# Fitting a nanobody to a DUF4258 protein

This site on a DUF4258 domain-containing protein from the DPANN group mixes exposed hydrophobic side chains with glutamates and lysines. A binder has to cover the greasy patches while leaving each charge either a partner or access to water.

Target sequence: MIELKIEFSKHAKQRMIEREIKFEYIQETIEFPGYTIKNNGKTEAHKNIGNKNLKVVYINEHNFINVVTVIWK

Starting nanobody: EVQLVESGGGLVQPGGSLTLSCAASGSDFDAYLMAWYRQAPGKKRELVAGINIGGRLFYADSVKGRFTISRDNAKNSVYLQMNSLRAEDTAVYYCAVWSLRELGDFHWGQGTLVTVSS

Folding the sequences together gives this model.
């Protein structure tokens, strides 16, 4: 089975804890975004989850996705 | 280059059903994610349903229980069964696919119009 491999930077892990952002929401936003924006080698994925909008900033690293930061908007 | 061929749109009465189909073709394309988006007049395009190659699903709240997405990996095709259609479902429906190598870079179909009207 082909699986999407997602890794988190130290800063992204801290933001997940501080902002109570579940892994499942991050994965859903990366795989099924509402829309995306490309900026300087990074991708911003945006998705409405419940009454909030999740922004996931990541870099596509050949063999895996590296999540740089996560923000409730 | 990937080509997407959509079909199944049309005019239907409220409460009716339609099945949308989309086949992806092209050399060396591996569709990790396949999805349906829709755009009603004057509104932004929105995600309706998605399915990854392993069968993990997403449905927008507005269509849960009424729409079913499925895929046939051998045919590189994705389907949207739409039941209990409502006027609010009127939109151009777009097939979208993307590969693991190009996350965030969807290949889009031309769109198929679904009109729900009495």
């Amino acid at each position: 089975m082909i699986e999407l491999k997602i890794e988190f930077s130290k800063h992204a892990k801290q933001r997940m804890i501080e902002r109570e952002i579940k892994f499942e929401y991050i994965q859903e936003t990366i795989e099924f975004p509402g829309y995306t924006i490309k900026n300087n080698g990074k991708t911003e994925a945006h998705k409405n989850i419940g009454n909030k909008n999740l922004k996931v900033v990541y870099i596509n690293e050949h063999n895996f996705i590296n999540v740089v930061t996560v923000i409730w908007k | 280059e990937v080509q997407l061929v959509e079909s199944g749109g049309g005019l239907v009465q409220p409460g009716g059903s339609l099945t949308l189909s989309c086949a992806a073709s092209g050399s060396d394309f591996d569709a990790y994610l396949m999805a349906w988006y829709r755009q009603a007049p004057g509104k932004k395009r929105e995600l309706v349903a998605g399915i990854n190659i392993g069968g993990r699903l997403f449905y927008a709240d507005s269509v849960k229980g009424r729409f079913t997405i499925s895929r046939d990996n051998a045919k590189n095709s994705v389907y949207l069964q739409m039941n209990s259609l409502r006027a609010e479902d009127t939109a151009v429906y777009y097939c979208a696919v993307w590969s693991l190598r190009e996350l965030g870079d969807f290949h889009w179909g031309q769109g198929t119009l679904v009109t729900v009207s009495s």

No binding was measured; all structures and outcomes here were computed. Each mutant was compared with the reference, the best design up to that point.

## Y32F

Binder Tyr32, in CDR1, rested against target Leu4 and Glu31 and hydrogen-bonded to Glu31. The Y32F mutant showed no predicted gain or loss. Phenylalanine kept the packing without the hydrogen bond, suggesting that the hydroxyl added little here.

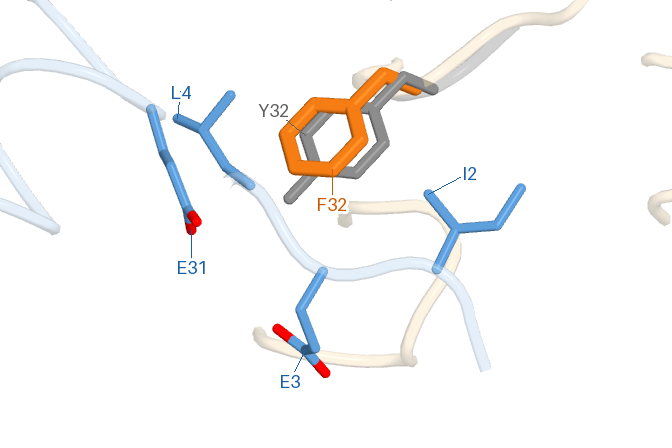
Y32F near target Leu4 and Glu31, with the old side chain gray, the new one orange and target residues blue. Each close-up shows one of several predicted models, with close polar atoms joined by dashes; the discussion ignores those that don't recur across predictions.

## W98H

Binder Trp98, in CDR3, lay against target Ile30 and Glu31. The predicted effect of histidine on binding was neutral. The smaller ring only grazed Glu31, while binder Tyr32 replaced Leu100 against target Ile2. The full indole appeared dispensable.

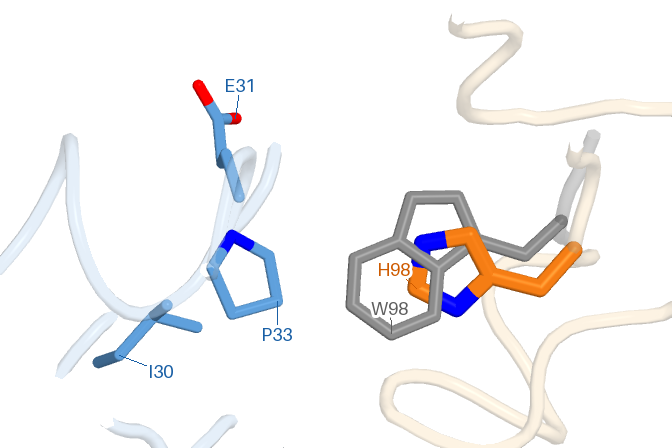
W98H beside target Ile30, Glu31 and Pro33.

## W98R

Arginine next replaced the same tryptophan beside target Ile30 and Glu31. When W98R was evaluated, the prediction was again neutral. Arg98 hydrogen-bonded to the backbone of both residues, perhaps offsetting the lost packing.

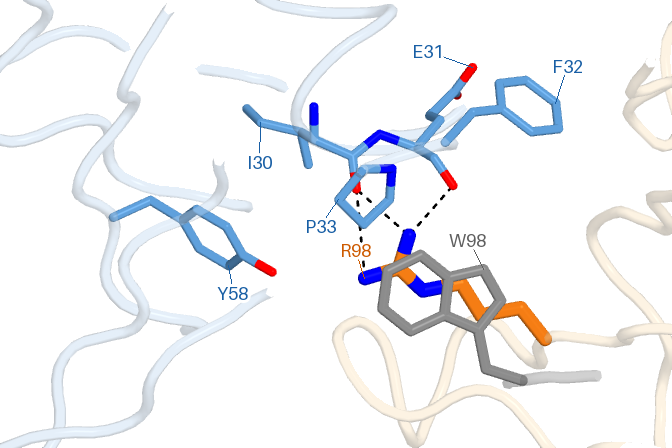
W98R with target Ile30, Glu31 and their neighbors.

## Y32R

Y32R put a positive charge where the binder's tyrosine met target Leu4 and Glu31. Predicted binding fell far below the reference. The mutant could not be placed reliably; a flexible cation was probably a poor substitute for the ring, even beside a glutamate.

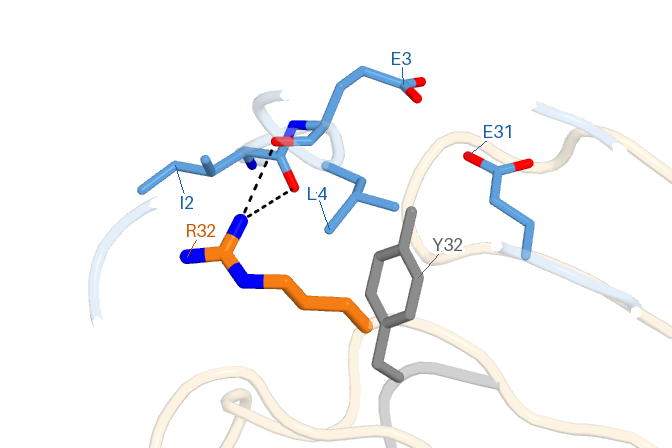
Y32R near target Ile2, Glu3, Leu4 and Glu31.

## N52H

Binder Asn52, in CDR2, only brushed target Glu31 and Phe32. With histidine there, binding was expected to be much poorer. No dependable complex emerged, possibly because the ring needed more room than the amide.

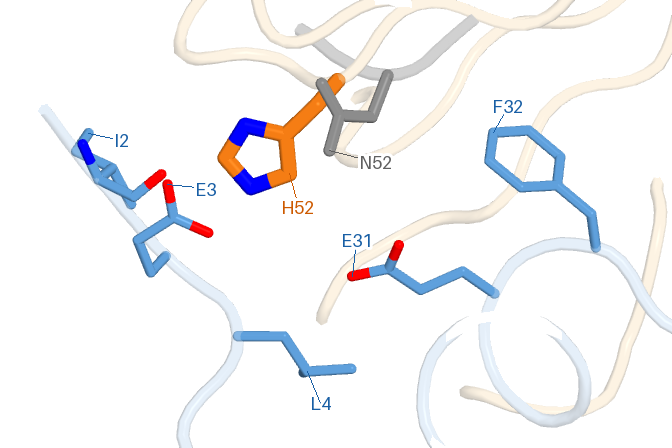
N52H near target Glu3, Glu31 and Phe32.

## Y32K

Lysine replaced binder Tyr32 at its contact with target Leu4 and Glu31. The Y32K mutant was dropped, with far worse predicted binding. Its placement was uncertain, as with arginine. Since phenylalanine had been tolerated, the aromatic ring seemed to be what mattered.

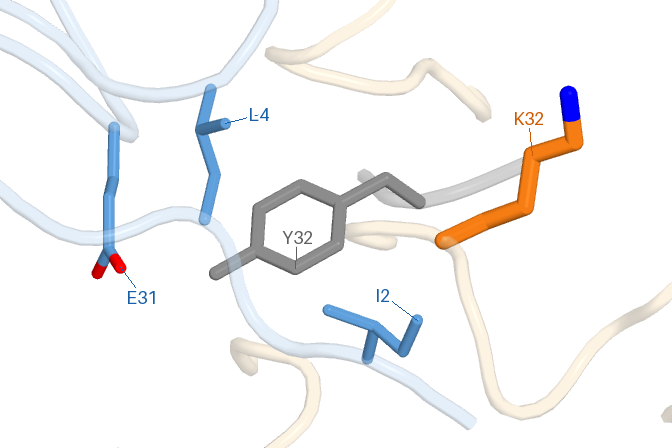
Y32K beside target Ile2, Leu4 and Glu31.

## R56Y

Binder Arg56, in CDR2, touched target Gln27 and formed a salt bridge with Glu31. The computed effect of tyrosine was strongly unfavorable. No trustworthy binding mode was found. Tyrosine cannot balance a carboxylate's charge, making the missing salt bridge a plausible cause.

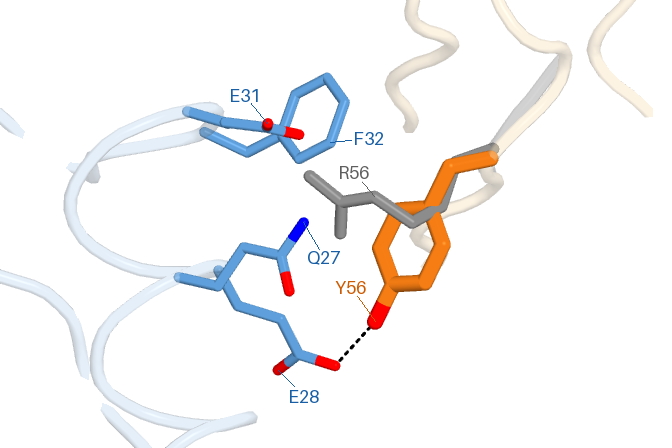
R56Y near target Gln27, Glu28, Glu31 and Phe32.

## L33I

Binder Leu33, in CDR1, sat against target Glu31 and Phe32; isoleucine moves the branch closer to the backbone. The prediction for L33I was favorable, and it became the reference.

Ile33 kept the same partners, but the nanobody shifted. Target Glu3 gained a hydrogen bond from binder Asn52, packing from Ile53 and a salt bridge from Arg56. Binder Tyr32 left target Glu31, and binder Arg56 left target Gln27. The benefit probably came from reseating the interface as a whole.

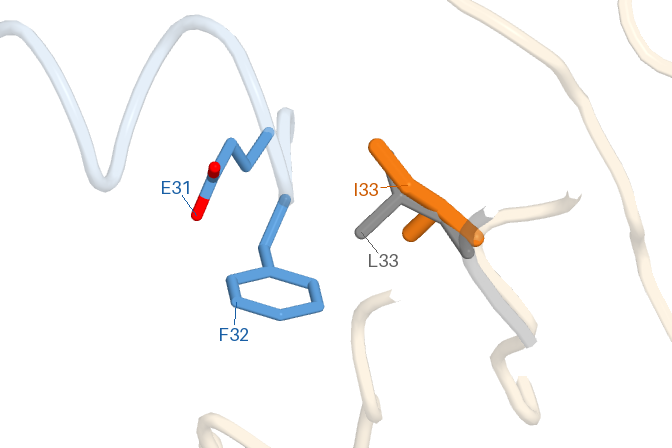
L33I beside target Glu31 and Phe32.

## A31D

Binder Ala31, in CDR1, had no consistent partner. With aspartate, predicted binding stayed level with the L33I reference. Binder Asp31 and Ile53 both reached target Met1, but touching this chain end appeared to be worth little.

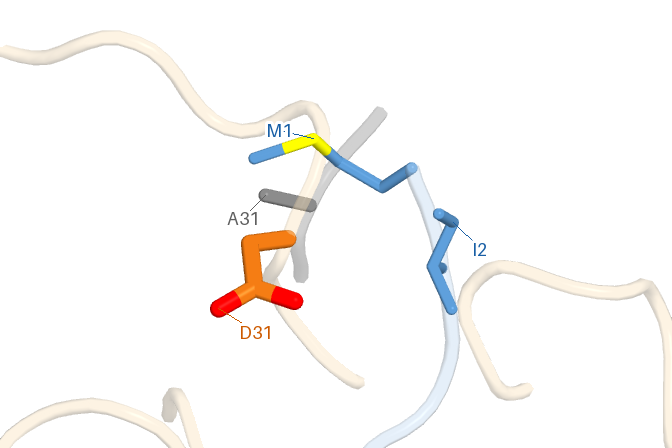
A31D near target Met1 and Ile2.

## G50F

Binder Gly50, in CDR2, made glancing contact with target Phe32. With phenylalanine in its place, binding was expected to be far poorer. The complex could not be modelled with confidence, perhaps because the added ring crowded the space used by Phe32.

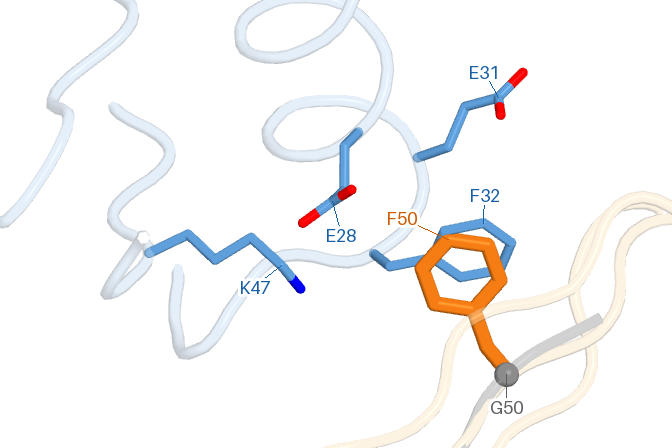
G50F laid onto the earlier design's pose, near target Glu28, Glu31, Phe32 and Lys47.

## A31I

Isoleucine added hydrophobic bulk at the binder's unengaged Ala31. The A31I mutant brought neither gain nor loss in predicted binding. Binder Ile31 and Ile53 met target Met1, a contact apparently no more useful with a greasy side chain than with an acidic one.

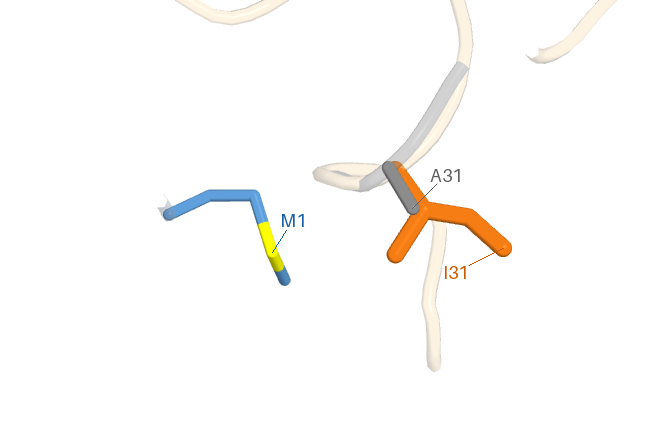
A31I beside target Met1.

## A31F

Phenylalanine then replaced the same free alanine. Its modelled effect on binding was negligible. Phe31 also reached target Met1, while binder Leu100 lost target Ile65. Position 31 looked like a tolerant edge of the interface.

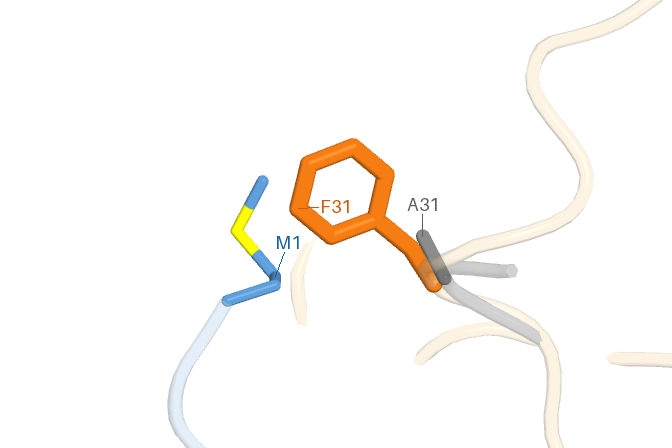
A31F beside target Met1.

## D105I

Binder Asp105, in CDR3, formed a salt bridge with target Lys38. The computed verdict on D105I was neutral. Isoleucine hardly reached Lys38, and the nanobody moved: its Asn52, Ile53 and Arg56 released target Glu3, while its Tyr32 engaged target Leu4 and Glu31. That exchange may have compensated for the lost charge pairs.

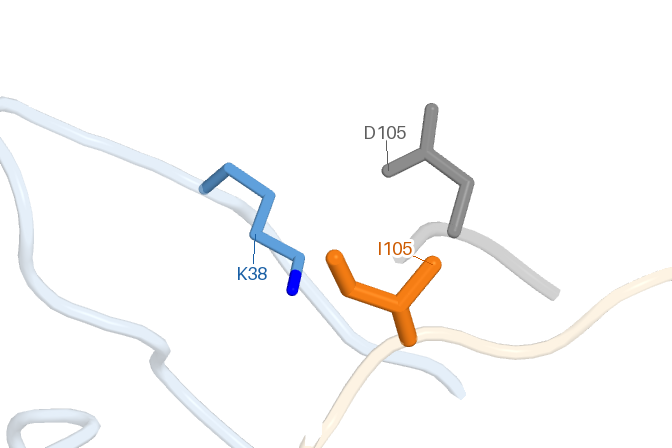
D105I near target Lys38.

## N52Y

In the L33I reference, binder Asn52 hydrogen-bonded to target Glu3 and Glu31. Tyrosine sent predicted binding sharply down. As with histidine, no reliable arrangement emerged, suggesting that this position had little room for a ring.

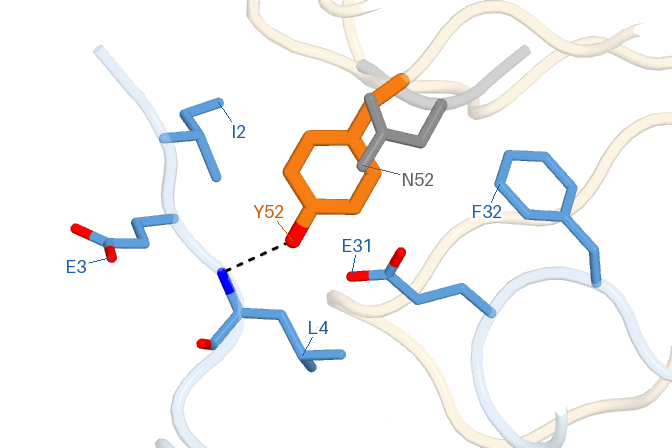
N52Y near target Glu3, Glu31 and Phe32.

## R101M

Binder Arg101, in CDR3, hydrogen-bonded to the backbone of target Ile2 and leaned on Leu4. With methionine, binding was expected to be poorer. Met101 lay against target Asn63 instead, binder Leu100 took up Leu4, and CDR2 lost its contacts with target Glu3. Arginine's polar tip may have helped hold the nanobody in position.

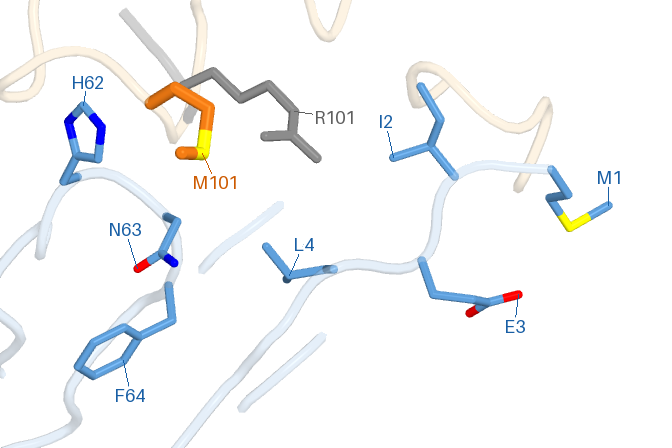
R101M with target Ile2, Glu3, Leu4 and Asn63.

## E102N

Binder Glu102, in CDR3, made no lasting contact with the target. The E102N mutant was predicted to bind better and became the reference, carrying L33I with it.

Asn102 only skimmed target Asn60, but the pose changed. Binder Tyr32 settled against target Leu4 and hydrogen-bonded to its backbone and to Glu31. Binder Asn52 and Ile53 left target Glu3, and binder Trp98 left target Pro33. Shedding a negative charge near an acidic site may have helped; the new residue's own contact did not explain the gain.

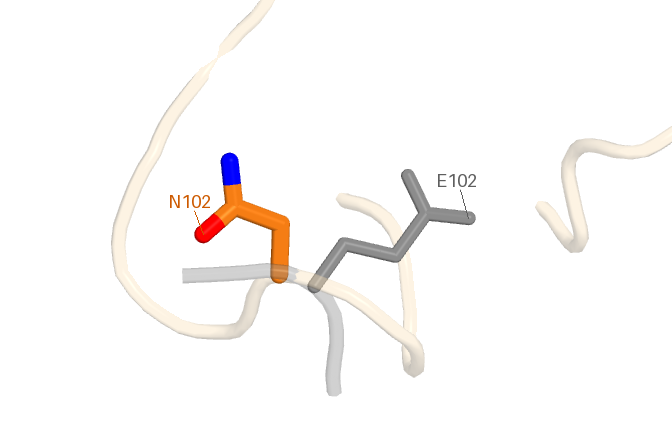
E102N, with no target residue close enough to be drawn.

## L103I

Binder Leu103, in CDR3, nestled among target Leu4, Asn60 and Ile65, its backbone hydrogen-bonded to Asn60. Isoleucine had essentially no predicted effect against the new reference. It lost only the packing against Asn60, so either aliphatic shape seemed adequate.

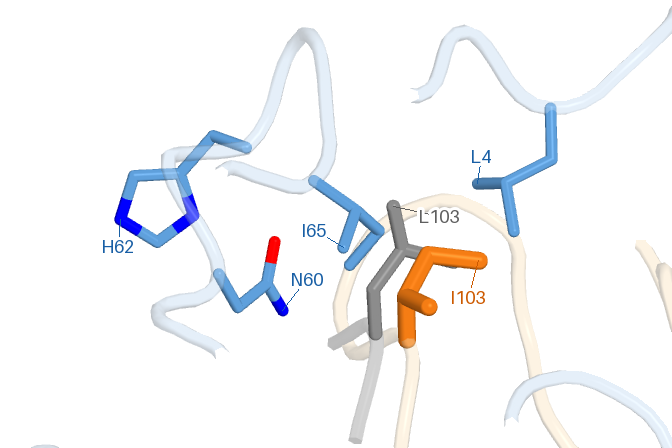
L103I among target Leu4, Asn60, His62 and Ile65.

## F58R

Binder Phe58, in CDR2, covered target Glu28, Phe32 and Lys47. The prediction for F58R was strongly unfavorable. Arginine still touched Glu28 and Phe32 and added a salt bridge to Glu28, but lost Lys47, while binder Leu103 lost its packing against target Asn60. The charge pair apparently could not replace an aromatic face, and Lys47 may have repelled the new cation.

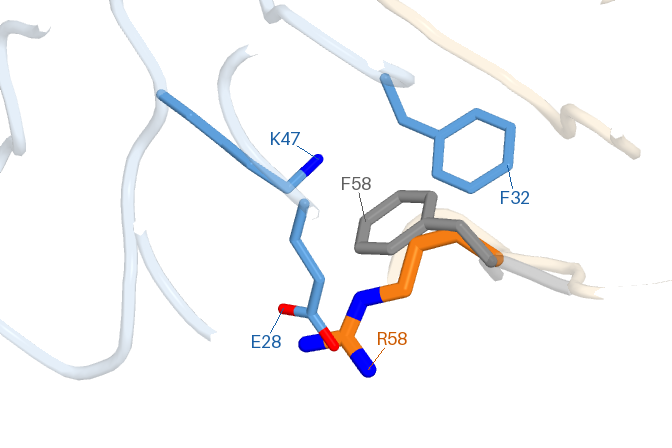
F58R beside target Glu28, Phe32 and Lys47.

## W98T

Binder Trp98 now lay against target Leu4 and Ile30. With threonine, predicted binding fell below the reference. Thr98 found no stable partner, and binder Tyr32 lost its hold on target Leu4 and its hydrogen bond to Glu31. New contacts from binder Ala35, Tyr37 and Asn52 around target Glu31 and Phe32 did not compensate. Threonine was probably too short, although the longer histidine and arginine had been tolerated in a different reference.

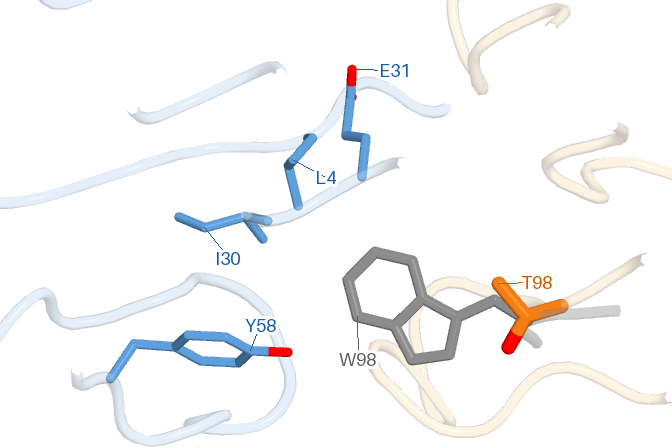
W98T near target Leu4, Ile30, Glu31 and Tyr58.

## L33I with E102N

The best design combined L33I and E102N. It was predicted to bind far better than the starting nanobody, with moderate confidence in the modelled interface.

Final sequence: EVQLVESGGGLVQPGGSLTLSCAASGSDFDAYIMAWYRQAPGKKRELVAGINIGGRLFYADSVKGRFTISRDNAKNSVYLQMNSLRAEDTAVYYCAVWSLRNLGDFHWGQGTLVTVSS

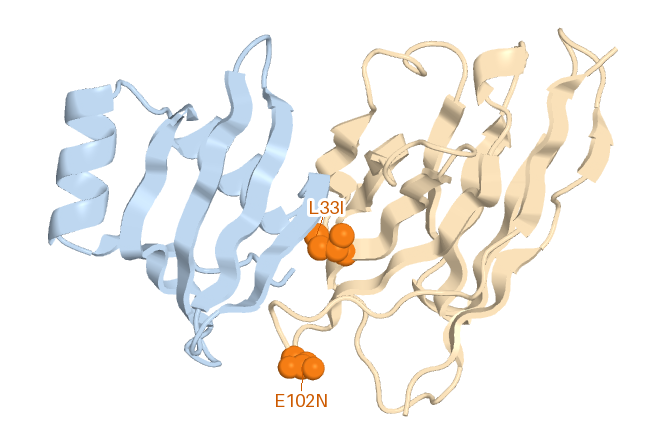
The final complex, with the target pale blue, the binder pale orange and the side chains changed by L33I and E102N as orange spheres.

## What this target wants from a binder

The predictions favored hydrophobic cover supported by polar contacts. Binder Ile33, Leu47 and Phe58 gathered around target Phe32, while binder Tyr32, Trp98 and Leu103 covered target Leu4. Binder Arg56 paired with target Glu3 and Glu31, and binder Tyr37 and Phe106, never varied, met target Pro33.

On the binder, the predictions favored aromatic rings at 32 and 58, isoleucine at 33, arginine at 56 and 101, and asparagine over glutamate at 102. Position 98 appeared to need reach more than one particular chemistry, while 31, 103 and 105 tolerated the replacements tried. The predictions argued against rings at 50 or 52, a short side chain at 98, and trading the aromatics at 32 or 58 for positive charges, however inviting the nearby glutamates looked.